# Nanobody substitutions against Klebsiella pneumoniae FeaR

Target, the transcriptional activator FeaR: MRPVLHQRDPAPSRREKQFQKIIALIDASIQSEHLRPEWLASETGMSVRSLYRLFADQGLVVAQYIKNRRLDLCAQALQNVHDDEKLAGIGYRWGFSDHSHFSTAFKQRFGVTPGEYRKRCR

Starting nanobody: ELQLVESGGGLVQAGGSLTVSCAASGFPLRVNLVGWSRQAPGKERELVAYIFLAGVTLYEDTVKGRFTISRDNAKNTLYLQMNSLKPEDTAMYYCARSTEGVNTPGYWGQGTQVTVSG

A model of the two together, with the target as the first chain:
């Protein structure tokens, strides 16, 4: 049974609330290998098309947002990891199955390779 | 419409502190890659600090330990707290949003002047 919402806010406010809910679900699910746009749409009871539109209204691409969120968590892990943890393991832990793809994507976002980033944090 | 409006610049004595602000509209800061760059007279614009989605930060080496980037998601505002200011920090400071990475800002504001004397 859906609650009846009082008309109080314009349509952008409703879409903003829905967007915030999706962001929270992404954050809660960020380590899941099943976190994909299709899964996210299914879990929130919307079509994939509606999900893409929600992100496009924010100037974002949902798949790119998830990748960027994971890259940022990799960077956080690189700051807090002993020197003996392998870079491939960190990428894998955060959902990157290909070290070359991980390293390229990381460098595009941070301006340095994961190894260089780790050295700068010591 | 996307807007970034910097403010809070001014004249400050060496050793002093100053906070500059960037009010963003048209997009939420918390889901975007945002940061600060600066351009000193006769020099190229350089990265100063970026804050990432997980709260991870990146600082240019000469400001590390003196400058602190932060954001207030409720006010959709980005901050740069600058301590122990030096004359070489004199520059126009720009707020930036990047879609690809820190070296390719896709949008930035008009800037706010910071002048460090003494």
């Amino acid at each position: 049974m859906r609650p009846v919402l009082h008309q109080r806010d314009p349509a952008p406010s409703r879409r903003e609330k829905q967007f915030q809910k999706i962001i929270a679900l992404i954050d809660a699910s960020i380590q899941s290998e099943h976190l994909r746009p299709e899964w996210l749409a299914s879990e929130t009871g919307m079509s994939v098309r509606s999900l893409y539109r929600l992100f496009a209204d924010q100037g974002l691409v949902v798949a790119q947002y998830i990748k960027n969120r994971r890259l940022d968590l990799c960077a956080q892990a690189l700051q807090n990891v002993h020197d003996d943890e392998k870079l491939a393991g960190i990428g894998y832990r955060w959902g990157f199955s290909d070290h070359s793809h991980f390293s390229t994507a990381f460098k595009q976002r941070f301006g340095v390779t994961p190894g260089e980033y780790r050295k700068r944090c010591r | 419409e996307l807007q970034l409006v910097e403010s809070g610049g001014g004249l400050v004595q060496a050793g002093g502190s100053l906070t500059v602000s960037c009010a963003a509209s048209g997009f939420p800061l918390r889901v975007n890659l945002v940061g600060w760059s600066r351009q000193a007279p006769g020099k190229e614009r350089e990265l100063v600090a970026y804050i990432f989605l997980a709260g991870v930060t990146l600082y240019e080496d000469t400001v590390k330990g003196r400058f602190t980037i932060s954001r207030d998601n409720a006010k959709n505002t980005l901050y740069l707290q600058m301590n122990s200011l030096k004359p070489e920090d004199t520059a126009m400071y720009y707020c930036a949003r990047s879609t690809e990475g820190v070296n390719t800002p896709g949008y930035w504001g008009q800037g706010t002047q910071v002048t460090v004397s003494g």

All structures and binding outcomes here were computed, with no experimental measurements behind them.

1. Next to the starting design, the A54L/T57S variant was predicted to bind worse. In CDR2, L54 kept alanine's contact with target D72 and added L73. T57 had grazed target Q79 and Y117, whereas S57 grazed only Q79. These small changes did not explain the decline, and the starting design remained the running best.

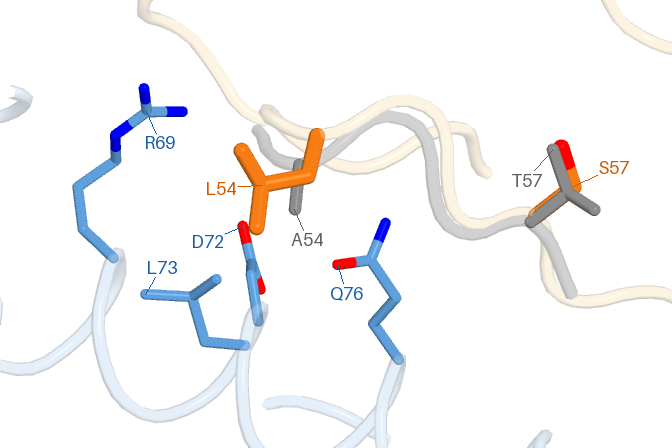
A54L and T57S near target D72, L73 and Q76, with old side chains gray, new ones orange and target residues blue. Throughout, dashed lines are the polar contacts of just the one model drawn; only those that persist from model to model count as bonds in the text.

2. Predicted affinity for V31F/L53R was severely compromised. V31 had rested against target F19, I23 and Y65, and L53 against Y65 and R69. The variant could not be placed reliably. Phenylalanine may have been too bulky, or arginine repelled by target R69, but the effects were not separated.

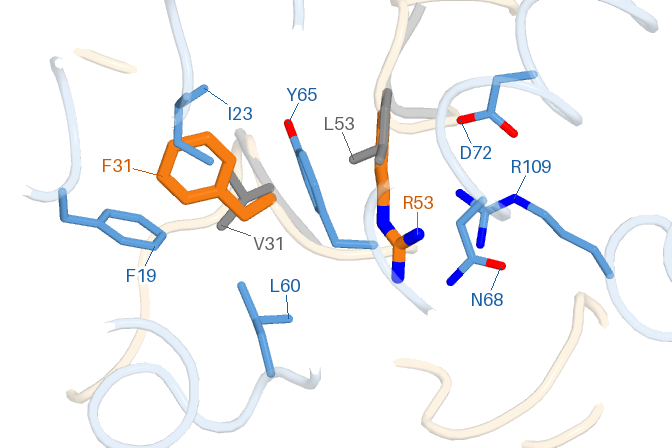
V31F and L53R laid onto the earlier design's pose, near target F19, I23, Y65 and D72.

3. Once V56K and T104N were introduced, the binder was predicted to bind far more loosely. V56 had sat against target A75, Q76 and Y117, while T104 only brushed Q108. No dependable binding geometry emerged. Burying a charged lysine in valine's place seemed the likelier problem.

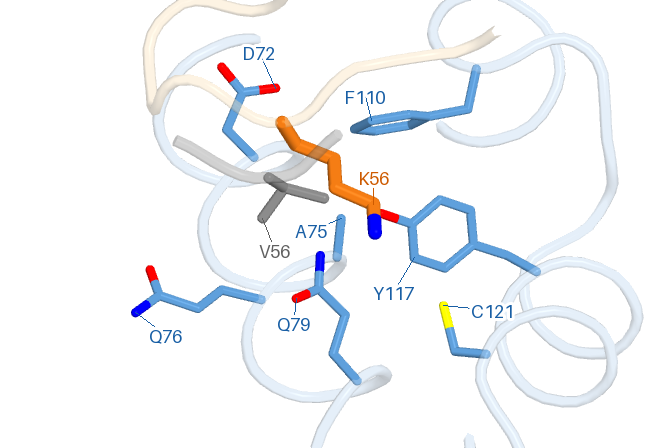
V56K among target A75, Q76, Q79 and Y117.

4. L33Y with V56M appeared to impair predicted binding greatly. L33 had lightly touched target R109, and the variant's placement was too uncertain to assign new contacts. Both side chains grew longer, so crowding near target R109, or around A75, Q76 and Y117, was plausible.

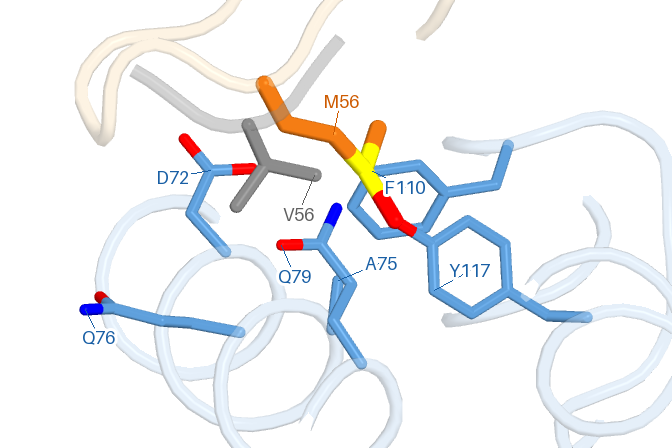
V56M beside target A75, Q76, F110 and Y117.

5. As for V31T/N32Y, the binder ended up with better predicted binding, and this variant became the running best. In CDR1, T31 retained target F19 but gave up I23 and Y65. Where N32 had grazed target L60, Y32 lay against it and hydrogen-bonded to the Q58 backbone, a pairing suited to a ring bearing a hydroxyl. Elsewhere, binder V56 met target F110, binder T99 met L60, and binder E100 hydrogen-bonded to N68.

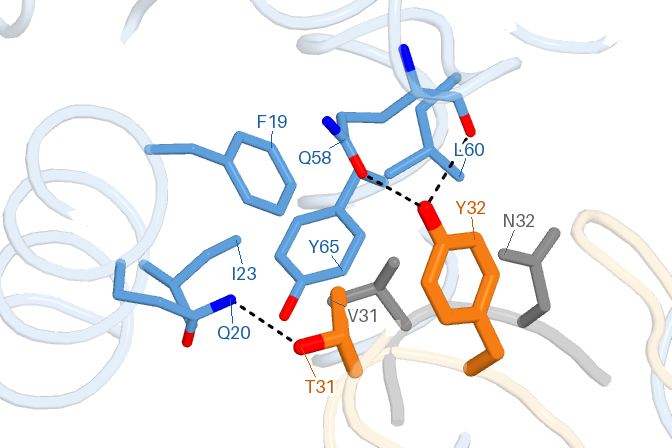
V31T and N32Y near target F19, I23, Q58 and L60.

6. Next to the running best, P28R/E100G was predicted to bind better, and both substitutions were carried forward. R28 skimmed target E16 as well as Q20, which proline had already brushed. In CDR3, G100 lost glutamate's contacts with target Q64 and N68 but kept the backbone hydrogen bond to R109. Added loop freedom or a positive charge near target E16 may have outweighed those losses.

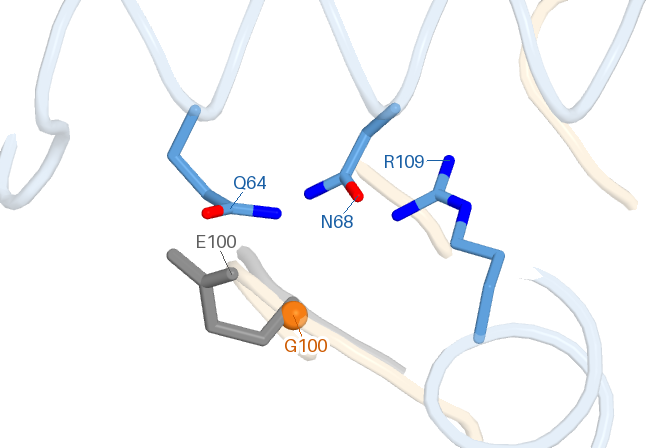
E100G beside target Q64, N68 and R109.

7. Computed affinity for G100Y/G101L was badly compromised. G100 had hydrogen-bonded through its backbone to target R109, and G101 had grazed Q108 and R109. The variant gave no trustworthy complex. Large side chains may have kept this turn from lying close to the target.

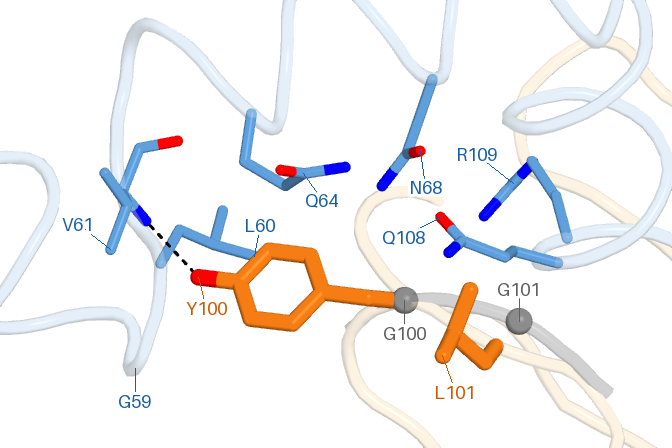
G100Y and G101L near target Q64, N68, Q108 and R109.

8. Once T31V and L58W were in place, the modelled binder held the target far more loosely. V31 kept target F19 and regained I23, but W58 exchanged leucine's packing against target Y117 for glancing contact with F110 and R120. Binder T57 lost its backbone hydrogen bond to Y117, and binder V56 lost Q79 and F110. This suggested that the large indole had unsettled the neighboring CDR2 residues.

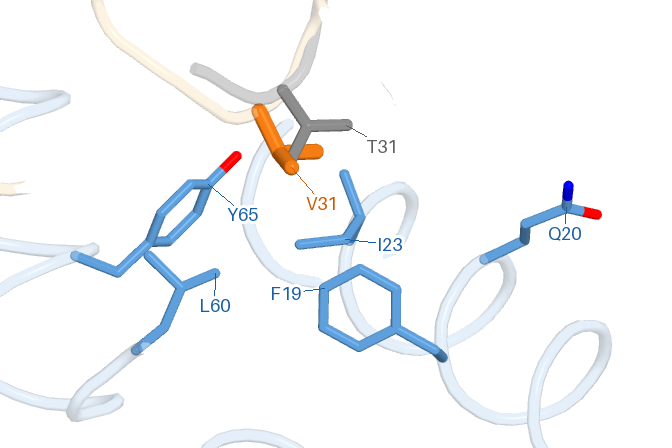
T31V beside target F19, I23 and Y65.

9. R28P with Y32N appeared to weaken predicted binding sharply. Both restored starting residues. P28 merely brushed target Q58, while N32 lost tyrosine's hydrogen bonds to the Q58 backbone and side chain and scarcely reached L60. Binder T31 also left target F19, although binder R30 gained a hydrogen bond to Q20. The result supported a role for Y32 without isolating it.

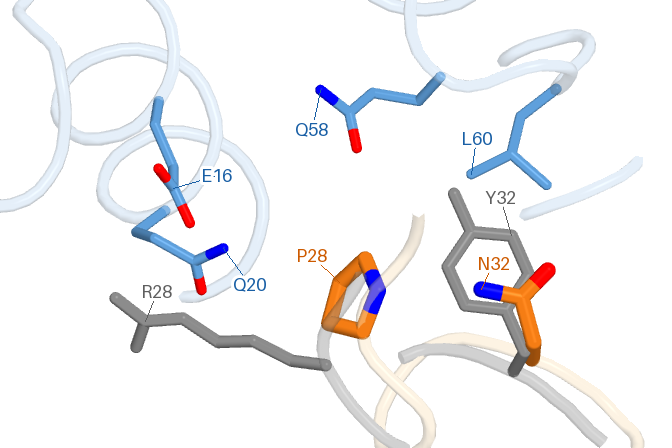
R28P and Y32N near target E16, Q20, Q58 and L60.

10. As for R30S/G106D, the binder ended up binding better in the prediction, and the variant became the running best. Neither position made a persistent target contact before or after, so the contacts did not explain the gain.

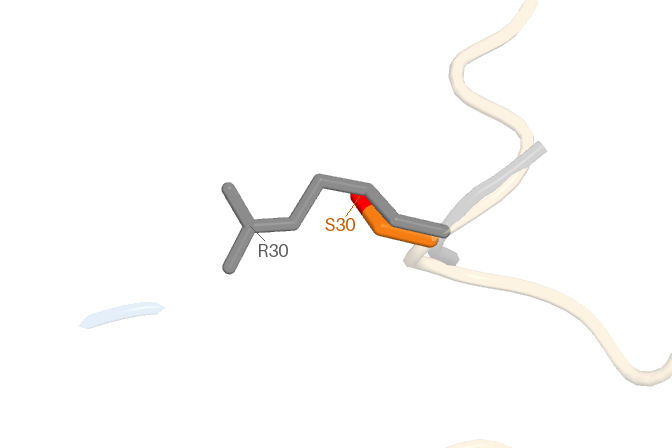
R30S, with no target residue close enough to be drawn.

11. Next to the running best, F52I/T57V was predicted to bind about equally well and was not retained. I52 kept phenylalanine's contacts with target D72 and F110, trading R109 for A75 and Y117. V57 preserved the hydrogen bond to target Y117, which came from the binder backbone and needed no hydroxyl. Binder L53 shifted its packing from target Y65 and R69 to D72, L73 and Q76, losing its backbone hydrogen bond. The exchanges apparently balanced.

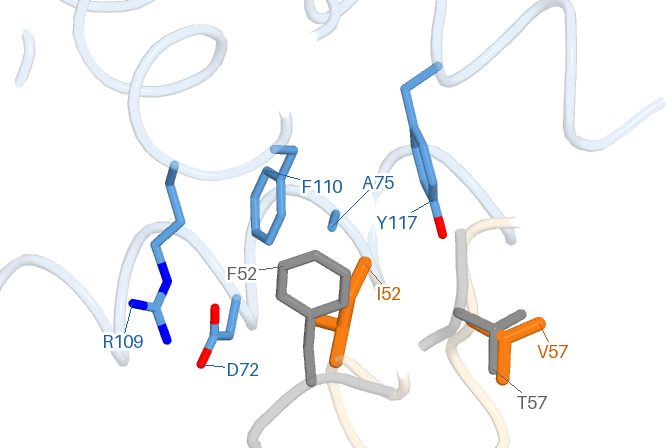
F52I and T57V near target D72, A75, F110 and Y117.

12. Predicted affinity for F52L/V56L was heavily compromised. L52 lost target R109 and L56 lost target F110, though each kept its other contacts. Binder L53 lost target Y65 and its backbone hydrogen bond to D72, and binder A54 also left D72, while binder T31 gained Y65. Both substitutions preserved hydrophobicity, which suggested that shape mattered here.

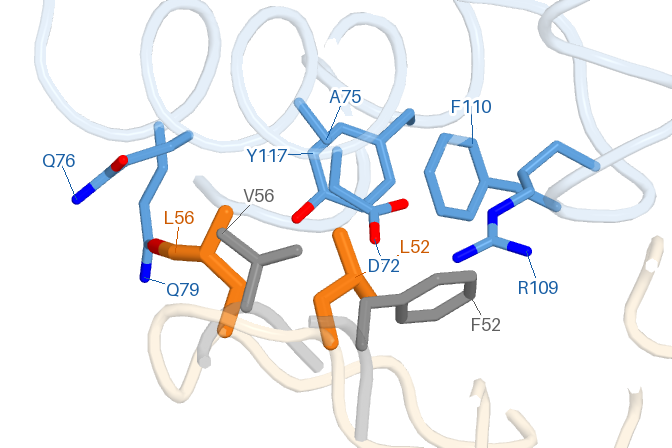
F52L and V56L among target D72, A75, Q76, R109 and F110.

13. Once G101Q and V102R were made, the binder was expected to bind much more loosely. Q101 leaned on target Q108, which glycine had only grazed. R102 hydrogen-bonded to the backbone of target R109 and F110, replacing valine's backbone pairing with R109 and packing against F110. Binder L33 lost R109, and binder T57 and L58 lost Y117. The new polar contacts seemed a poor replacement for the earlier close fit.

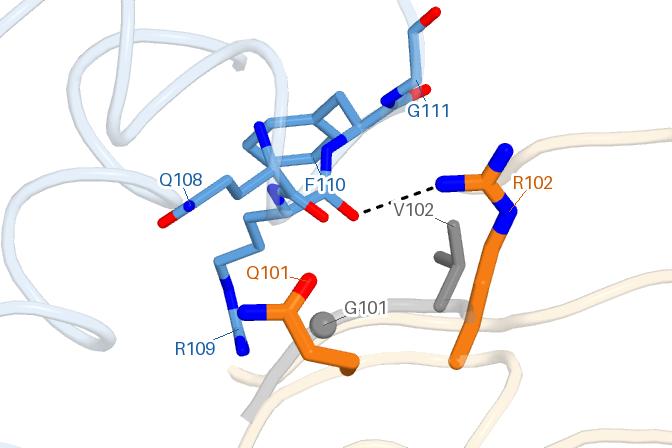
G101Q and V102R beside target Q108, R109, F110 and G111.

14. Y32L with F52D appeared to impair modelled binding severely. L32 lacked tyrosine's hydrogen bonds to target Q58 and hardly touched L60. D52 kept target F110 and hydrogen-bonded to Y117 but left R109 and D72, perhaps repelled by the latter's negative charge. The binder shifted, bringing its L33 and Y50 onto target F110 while giving up packing against target F19, Y65 and R69.

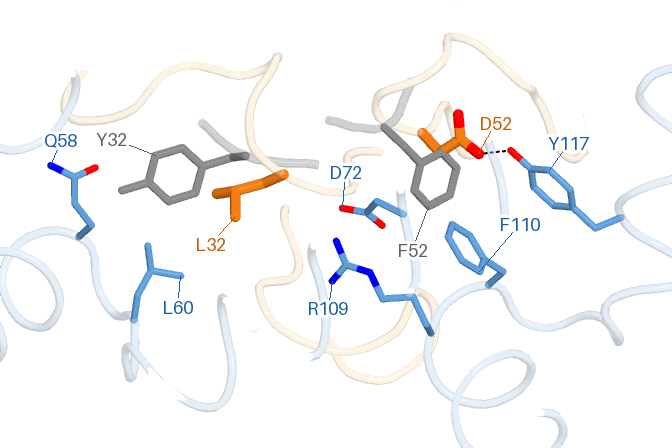
Y32L and F52D near target Q58, L60, D72, F110 and Y117.

15. As for R28G/L53V, predicted binding ended up about as before, and the running best stood. G28 lost arginine's faint contacts with target E16 and Q20, suggesting that they mattered little. The shorter V53 kept target R69 and the backbone hydrogen bond to D72 but released Y65, which binder T31 picked up, perhaps in compensation. Binder T99 lost its backbone hydrogen bond to target N68.

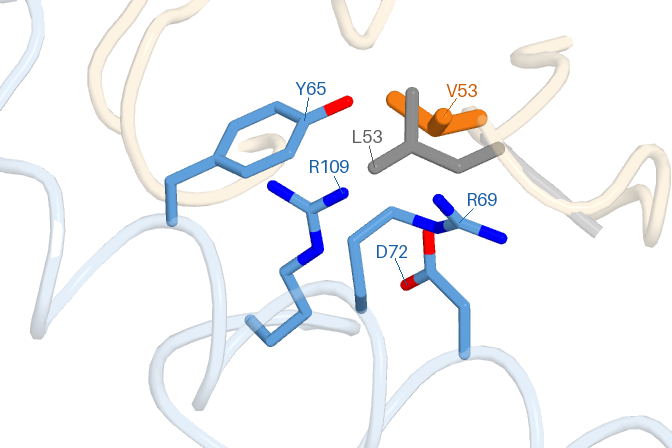
L53V beside target Y65, R69, D72 and R109.

16. Next to the running best, L33Y/G100T was predicted to bind far worse. L33 had lain against target R109, and the G100 backbone had hydrogen-bonded to the same residue. No reliable arrangement was found, as in the earlier variant containing L33Y. Tyrosine may therefore have been too large, although replacing the flexible glycine could also have contributed.

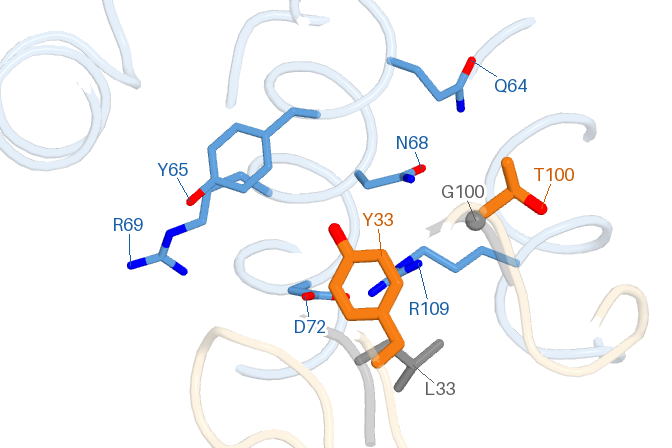
L33Y and G100T near target Q64, N68, D72 and R109.

The best design overall was variant 10, carrying P28R, R30S, V31T, N32Y, E100G and G106D. It was predicted to bind far better than the start, with a confidently modelled interface.

Final sequence: ELQLVESGGGLVQAGGSLTVSCAASGFRLSTYLVGWSRQAPGKERELVAYIFLAGVTLYEDTVKGRFTISRDNAKNTLYLQMNSLKPEDTAMYYCARSTGGVNTPDYWGQGTQVTVSG

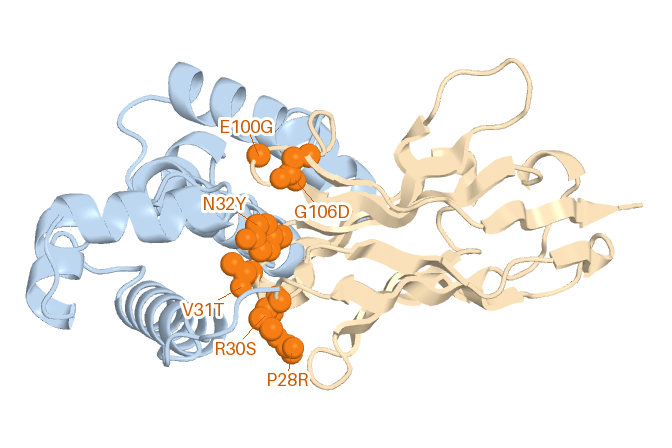
The final complex, with the target pale blue, the binder pale orange and side chains that differ from the start as orange spheres.

In CDR1, the predictions favored tyrosine at 32, reaching target Q58 and L60, flanked by a small threonine at 31 against F19 and leucine at 33 against R109. In CDR2, they favored closely fitted nonpolar side chains: F52 against target D72, R109 and F110, L53 against Y65 and R69, A54 against D72, V56 against A75, Q76, Q79 and F110, and L58 against Y117. Isoleucine at 52 and valine at 53 or 57 were tolerated in the pairs tried. In CDR3, they favored glycines at 100 and 101 and valine at 102, preserving backbone hydrogen bonds to target R109 and packing against F110. Binder framework residues D61 and K64 added a salt bridge and a hydrogen bond, respectively, to target R120.

The predictions disfavored variants with extra bulk at binder positions 33, 54, 56, 58 or the CDR3 glycines, charge at 52, 53, 56 or 102, or loss of Y32. Because every variant paired substitutions, these single-position preferences remained inferences.